# Reshaping a minibinder, swap by swap

The target was a twin-arginine translocation pathway signal protein from Bacteroidota.

Target sequence, possibly a single domain: MERRVAVKNLVLAAGSVITLPSWMKAFGAGSPTHLSSFSASEQQILASITDTIIPAGNSIGALSVGVDKYFQKVVDDCYEKADQENVKKGLQQLEAAAQKEYSKSFTNCSQQERQALLEKWSRSQDKNEKEFFNLVKRETILGYNTSQQVLAGILNYKVAPGHYYGCVPLAPKAG

Starting minibinder sequence: QTQWDRIKEKLSEKEYKIFIQILLIIENIYQFLLRNAKSQKEKYKIHQFYQKLIQFLFQKVLNQ

The predicted pose of the binder on its target:
Amino acid sequence: MERRVAVKNLVLAAGSVITLPSWMKAFGAGSPTHLSSFSASEQQILASITDTIIPAGNSIGALSVGVDKYFQKVVDDCYEKADQENVKKGLQQLEAAAQKEYSKSFTNCSQQERQALLEKWSRSQDKNEKEFFNLVKRETILGYNTSQQVLAGILNYKVAPGHYYGCVPLAPKAG
Amino acid sequence: QTQWDRIKEKLSEKEYKIFIQILLIIENIYQFLLRNAKSQKEKYKIHQFYQKLIQFLFQKVLNQ
Repeated sequence: MERRVAVKNLVLAAGSVITLPSWMKAFGAGSPTHLSSFSASEQQILASITDTIIPAGNSIGALSVGVDKYFQKVVDDCYEKADQENVKKGLQQLEAAAQKEYSKSFTNCSQQERQALLEKWSRSQDKNEKEFFNLVKRETILGYNTSQQVLAGILNYKVAPGHYYGCVPLAPKAG
Repeated sequence: QTQWDRIKEKLSEKEYKIFIQILLIIENIYQFLLRNAKSQKEKYKIHQFYQKLIQFLFQKVLNQ
């Protein structure tokens, strides 16, 4: 509760600060290469999930931003072991569901097939399926919305010579 | 249409730039807290709070 008020006050205070501190420049460079605990098969399934949740289109998609790799890093760095195993089990169960429903690996399903399967899991009476869907959706959206590539593209101006005030619009206006 | 497209429509150019700067500050604080956390349990709590805070900020703007 206090943190929500503090964030609002940070918005008001930051209105007078335009430049990034030097420590935030290192932040934008990202982390060193992360050695994932996920198998190659699990990584491919996860990449396909993120591509399905936020596909490329008029805007950059989650896969191009590397949200799948962000997700792996978050699970490896932040989740407890049991929760890490639950994520991996969910990936394997989704693969089995794709094989059962479509006779293909999840990665080889069409976008429509992948979307239909994820939507089915979102409404599933199996608690494990529903919780897995909610987890991957939340992490995909979080990773996308806070990715350095998306934020850098939106702020395009911050690394260029000149002033922040000369930003080029990042989203189409003629929608 | 992404949540970012909707955010940009709701905010003036000045407010939009401030919103982005606040997200960058929050991201740096999050990474600092993760680096200084002493256990996976603490890291997960930090991550969950971060996730809820980001969700709150986006929804606050989108619902105005």

Every structure here was generated by a model, and every effect on binding was predicted from those structures rather than measured.

## In and around the binder's first two helices

The first mutant paired Ile22Thr with Asn28Asp in the binder's second helix, where Ile22 had grazed target Leu10 and Asn28 had grazed target Phe27. The prediction for the pair: no real change in binding.

Neither new residue kept a steady contact, and as the binder shifted, its Leu24 left target Leu151. Those light touches apparently contributed little. The starting sequence remained the working design.

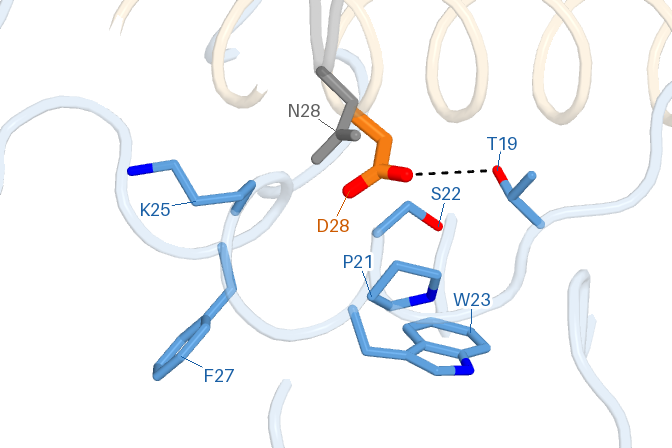
Asn28Asp near target Trp23, Lys25 and Phe27, with the old side chain in gray, the new one in orange and target residues in blue. These views use one predicted model apiece and draw its polar contacts as dashes; the text follows the consensus of the predictions, so the two can differ.

Next came Ile18Leu, at a second-helix position with no lasting hold on the target. Predicted binding was essentially unaffected by it. The binder settled differently, but leucine found no partner either, so trading one greasy side chain for its isomer probably mattered little. The swap was dropped.

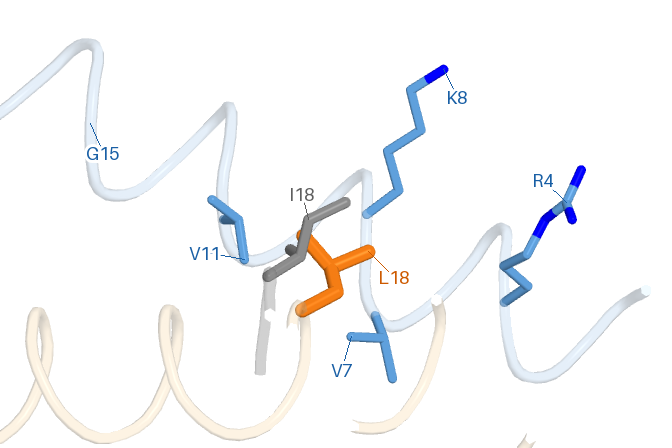
Ile18Leu, with target Val7, Lys8 and Val11.

Leu24Met changed a second-helix residue that had rested against target Leu151. By the model's estimate, it should not alter affinity for the target. In a shifted pose, the new methionine met the target's own Met24, and binder Asp5 gained a hydrogen bond to target Ser59. One hydrophobic contact seemed to have replaced another of similar worth, and leucine stayed.

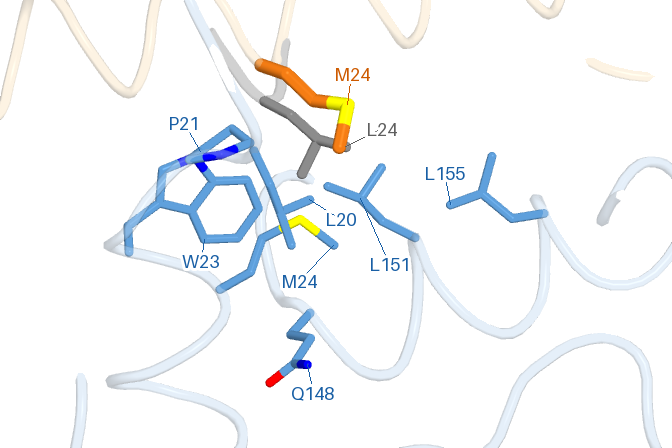
Leu24Met among target Trp23, Met24, Leu151 and Leu155.

In the first helix, Lys8Ala shortened a side chain that had brushed target Pro169 and Leu170. With it, the binder was predicted to rank alongside the working design. Alanine made no steady contact, the binder moved, and its Leu24 lost target Leu151. The lysine's long reach looked dispensable, though the swap was not kept.

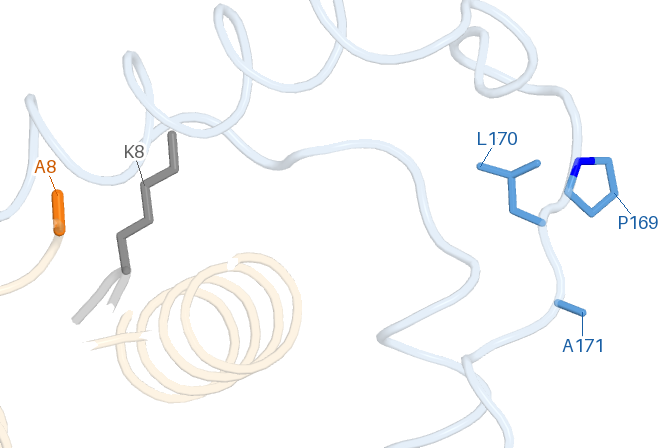
Lys8Ala, with target Pro169, Leu170 and Ala171.

Glu13Gln in the second helix came with Phe56Met in the third. Binder Glu13 had only skimmed target Tyr165, and Phe56 had no regular partner. Given both swaps, affinity was expected to stay put.

Neither replacement engaged the target. The pose changed, adding the bond from binder Asp5 to target Ser59 and parting binder Leu24 from target Leu151. Neither the charge nor the ring appeared important, and the working design stood.

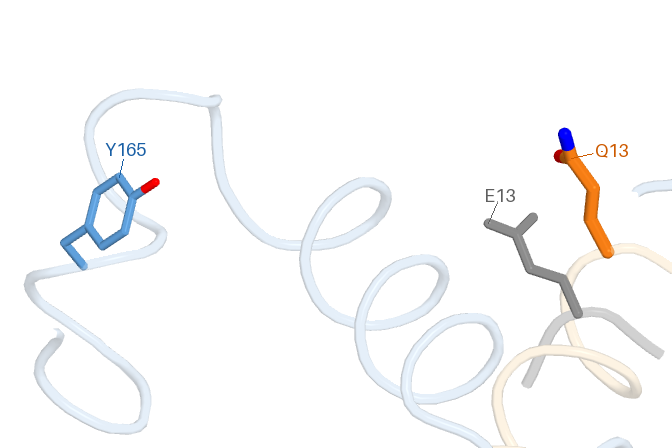
Glu13Gln, with target Tyr165.

Ile25Val and Phe49His, in the second and third helices, altered two residues without consistent target contacts. Carrying them, the binder was predicted to bind like the working design. It sat a different way, but valine and histidine also stayed clear of the target, which probably explained the indifference. Neither was carried forward.

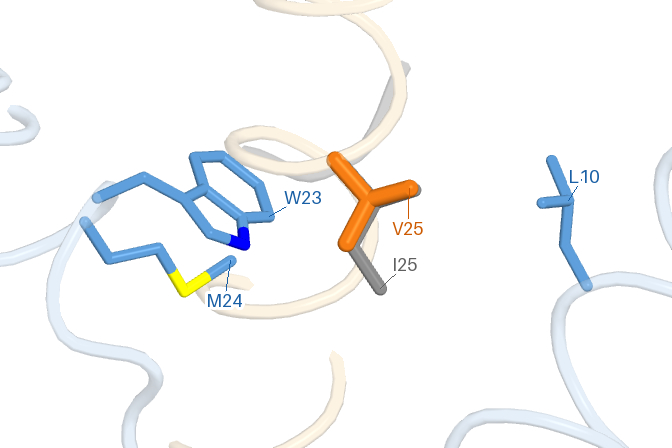
Ile25Val, with target Leu10, Trp23 and Met24.

Gln3Phe replaced a first-helix residue that had hydrogen-bonded to target Asn145. The computed verdict: a worse binder.

The ring still lay against Asn145, but a phenylalanine side chain cannot supply the same bond. The pose moved too, with binder Gln51 leaving target Arg138 and bonding to target Glu139. The amide of Asn145 seemed to favor a polar partner here, and Gln3 was retained.

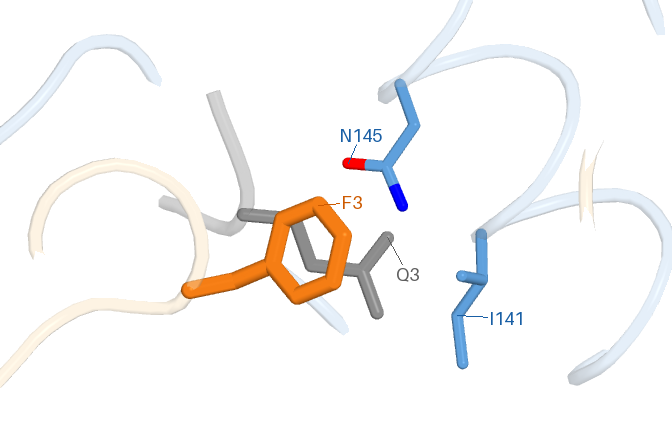
Gln3Phe, with target Ile141 and Asn145.

## Around target Cys78

Lys43Tyr and Tyr44Leu changed neighbors in the third helix. Both original residues had leaned on target Cys78, and Tyr44 had also touched target Tyr79 and shared a backbone-to-backbone hydrogen bond with Cys78. Predicted binding was greatly diminished by the pair.

The model could not place this mutant reliably, so there were no new contacts to interpret. Losing the ring at 44 or adding bulk at 43 might have disturbed the fit, but the two could not be separated. Both were discarded.

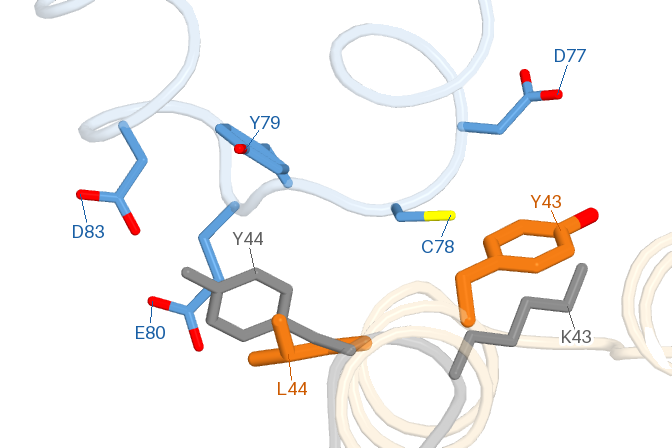
Lys43Tyr and Tyr44Leu, with target Asp77, Cys78, Tyr79 and Glu80.

One helical turn along, His47Trp enlarged a residue that had nestled against target Val74, Cys78 and Glu139, hydrogen-bonding to the glutamate. In silico, the swap lowered affinity sharply.

Tryptophan kept those neighbors and reached target Tyr79 and Leu142, but lost the hydrogen bond. As the binder shifted, its Lys43, Tyr44 and Tyr50 came away from target Cys78, Tyr79 and Leu142, respectively. The larger ring probably won its contacts by displacing other side chains, whereas histidine offered compact size and a polar partner for the acid. Histidine stayed.

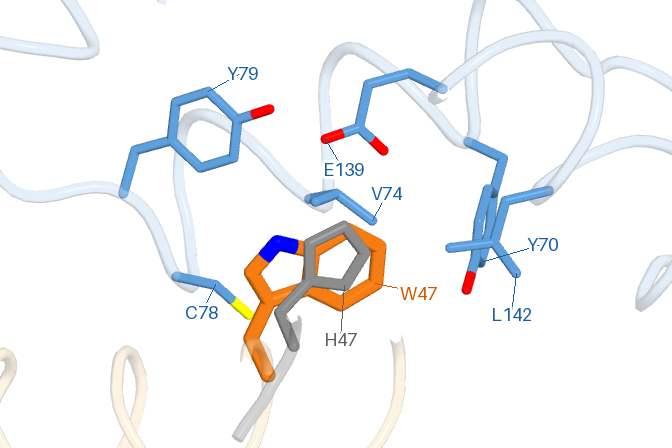
His47Trp among target Val74, Cys78, Tyr79, Glu139 and Leu142.

Ile18Val and Leu34Asp both fell in the second helix. Binder Ile18 had no stable contact, while Leu34 had sat against target Cys78. With these swaps, the mutant ranked far below the working design in predicted binding.

Neither new residue held the target in the altered pose, although binder Asp5 bonded to target Ser59. Aspartate was the likelier culprit, since burying a charge in place of leucine is costly, but neither swap was tested alone. Both were dropped.

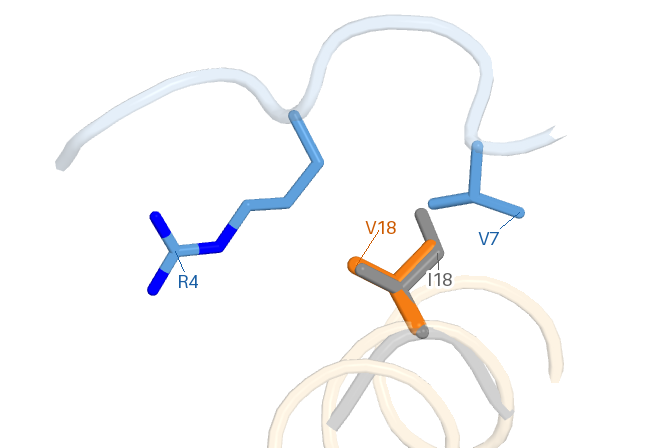
Ile18Val, with target Arg4 and Val7 and the old binder laid onto the new pose.

## Along the binder's third helix

Gln51Tyr changed a residue that had lain against target Arg138 and Leu142. With tyrosine there, affinity for the target was expected to increase.

The pose shifted, but the residue kept the same partners, so the contacts alone did not explain the gain. A flat ring may have covered the leucine and the arginine's hydrocarbon stem better than a flexible amide did. This mutant became the working design.

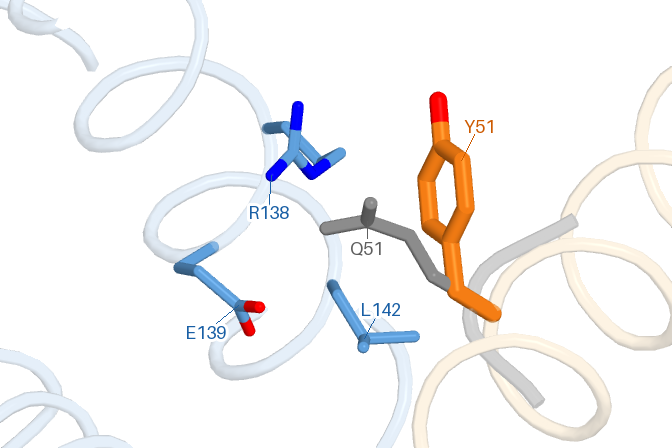
Gln51Tyr, with target Arg138, Glu139 and Leu142.

On that background, Lys10Phe in the first helix was combined with Lys43Leu. Binder Lys10 had no steady partner, and Lys43 now only glanced off target Asp77 and Cys78. Carrying both swaps, the binder was predicted to bind far worse than the working design.

Phe10 found no contact. Leu43 settled against target Cys78, but the binder moved and its Gln40 lost a hydrogen bond to the backbone of target Asp76. Removing a positive charge beside two target aspartates may have hurt, although an effect of Phe10 could not be excluded. Both lysines stayed.

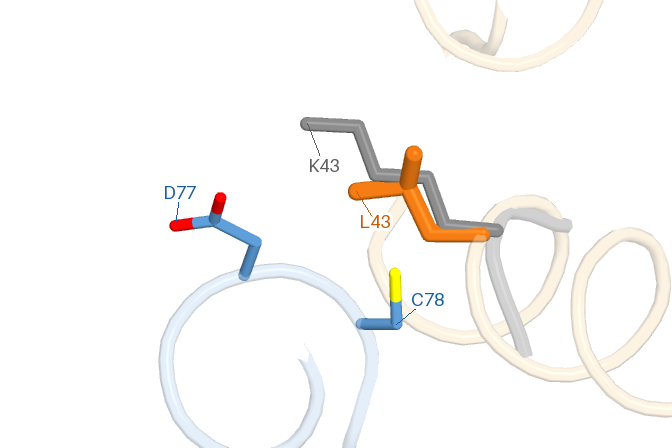
Lys43Leu, with target Asp77 and Cys78 and the old binder superimposed on the new pose.

Tyr50Phe removed just the hydroxyl from a residue that had touched target Leu142 and hydrogen-bonded to target Thr146. The forecast: a weaker binder.

The ring contacted both residues, but the bond was gone, as was the one from binder Trp4 to the backbone of target Asn145. A new salt bridge between binder Glu13 and target Lys158 evidently did not compensate. The hydroxyl probably helped anchor this region, and tyrosine was kept.

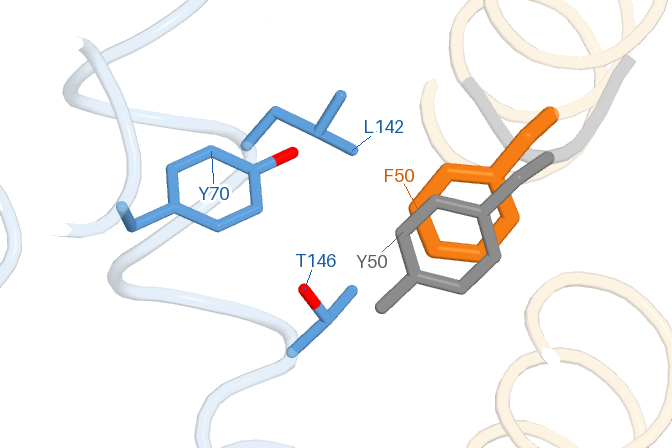
Tyr50Phe, with target Tyr70, Leu142 and Thr146.

Gln40Met replaced a residue that had hydrogen-bonded to the backbone of target Asp76, Asp77 and Tyr79 while resting on Tyr79. Modelled binding was diminished by the swap.

Methionine lay against target Asp77 and Cys78 without those bonds, and binder Asn28 picked up target Trp23. Glutamine's amide can both donate and accept hydrogen bonds, which likely suited this exposed backbone better than a nonpolar chain of similar length. The swap was set aside.

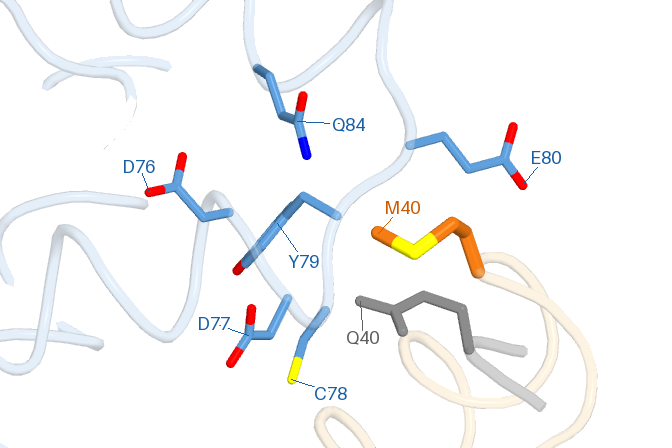
Gln40Met, with target Asp76, Asp77, Cys78 and Tyr79.

## Near target Phe27, Asn145 and Asp77

Glu27Arg and Gln31Leu sat a turn apart in the second helix. Binder Glu27 had made faint contact with target Thr146, and Gln31 had rested on target Gly28. In silico, the pair raised affinity for the target.

Arg27 stretched along target Phe27 and Gln148 and hydrogen-bonded to the backbone of Thr146, while Leu31 also met target Phe27. Binder Trp4 moved its bond from the backbone of target Asn145 to the side chain, and binder Gln40 gained contact with target Cys78 while losing its bond to Asp77.

Arginine and leucine can both lie well against an aromatic ring, so covering target Phe27 plausibly helped, though neither swap could be credited alone. Both joined the working design.

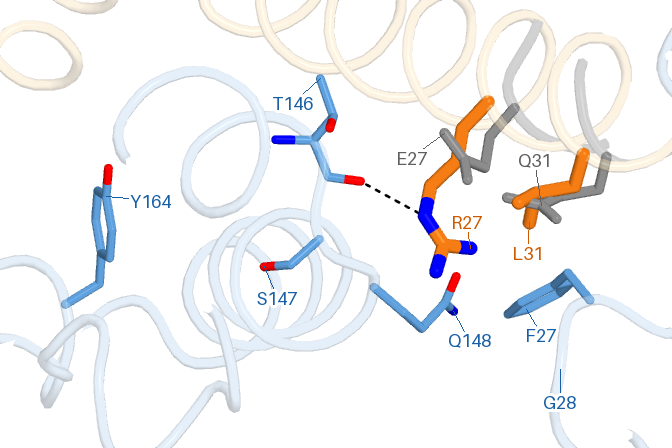
Glu27Arg and Gln31Leu, with target Phe27, Gly28, Thr146 and Gln148.

Arg27Met then replaced that arginine, with its links to target Phe27, Gln148 and Thr146, while Phe58Ala removed a third-helix ring that had pressed on target Asn145. With both, the binder was predicted to rank far below the working design.

Met27 touched target Thr146 and Leu151 but made no hydrogen bond, and Ala58 had no lasting contact. In the shifted pose, binder Trp4 and Ile20 lost target Leu151 and binder Lys17 lost target Leu155, although Gln40 regained its bond to target Asp77. Either swap could have loosened this hydrophobic patch, and neither was kept.

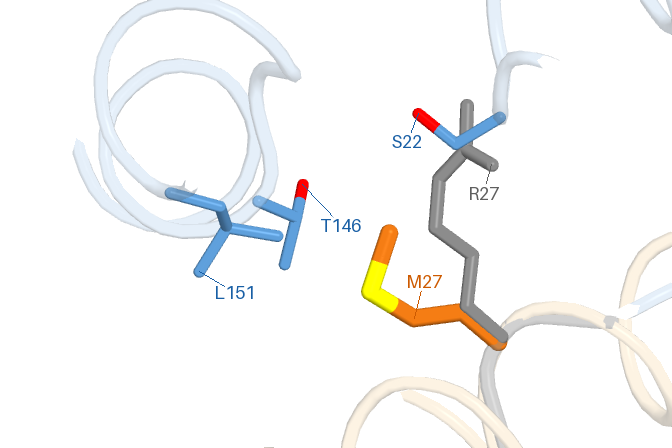
Arg27Met, with target Ser22, Thr146 and Leu151 and the old binder overlaid on the new pose.

Lys43Arg kept the positive charge on a third-helix residue that had been lying against target Cys78. After this swap, affinity was expected to stay about where it was.

Arginine touched target Asp77 and Cys78 and bonded to the Asp77 backbone, while binder Phe19 reached target Leu10. The added contacts brought no clear predicted benefit, perhaps because an exposed hydrogen bond largely replaces one to water. Lysine remained.

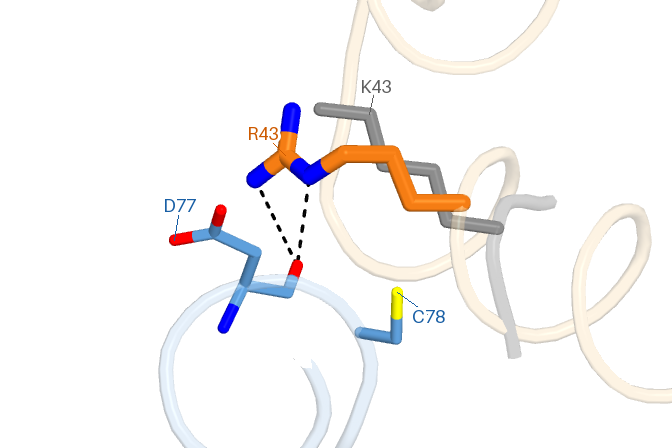
Lys43Arg, with target Asp77 and Cys78.

## The whole interface

The best design overall carried Glu27Arg, Gln31Leu and Gln51Tyr. It was predicted to bind far better than the starting minibinder, and its interface was modelled with confidence.

Final sequence: QTQWDRIKEKLSEKEYKIFIQILLIIRNIYLFLLRNAKSQKEKYKIHQFYYKLIQFLFQKVLNQ

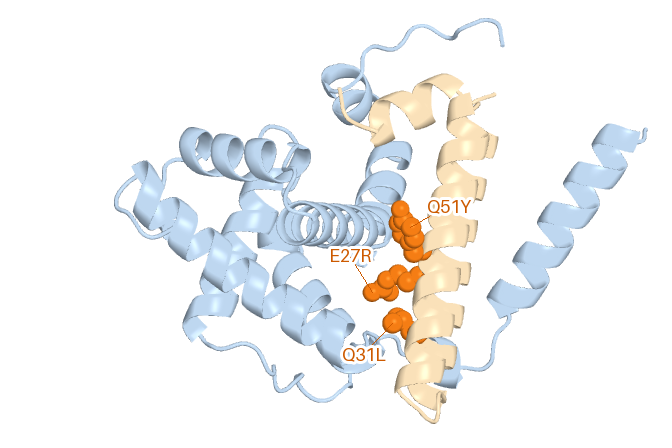
The final complex, with the target in pale blue, the binder in pale orange and side chains that differ from the start as orange spheres.

The predictions favored a binder that combined hydrophobic contact with well-placed polar groups. Single swaps supported glutamine at 3 for target Asn145, glutamine at 40 for the backbone of target Asp76 and Tyr79, a compact histidine at 47 for target Glu139, and a tyrosine hydroxyl at 50 for target Thr146. At 51, tyrosine was preferred to glutamine against target Arg138 and Leu142.

Paired swaps gave less specific support to arginine at 27 and leucine at 31 around target Phe27, and to a ring at 58 beside target Asn145. Around target Cys78, they pointed to leucine at 34, tyrosine at 44 and a positive residue at 43, where lysine and arginine fared alike. Binder Trp4, Tyr16 and Ile20 covered the hydrophobic patch around target Leu151 and Ile154, but were never varied.

The swaps tried at binder positions 8, 13, 22, 24, 25, 28, 49 and 56 made little predicted difference, as did leucine at 18. What the predictions argued against was replacing the hydrogen-bonding side chains at 3, 40 and 50 with nonpolar ones, crowding position 47 and, more tentatively, putting an acid at 34 or removing the charge at 43.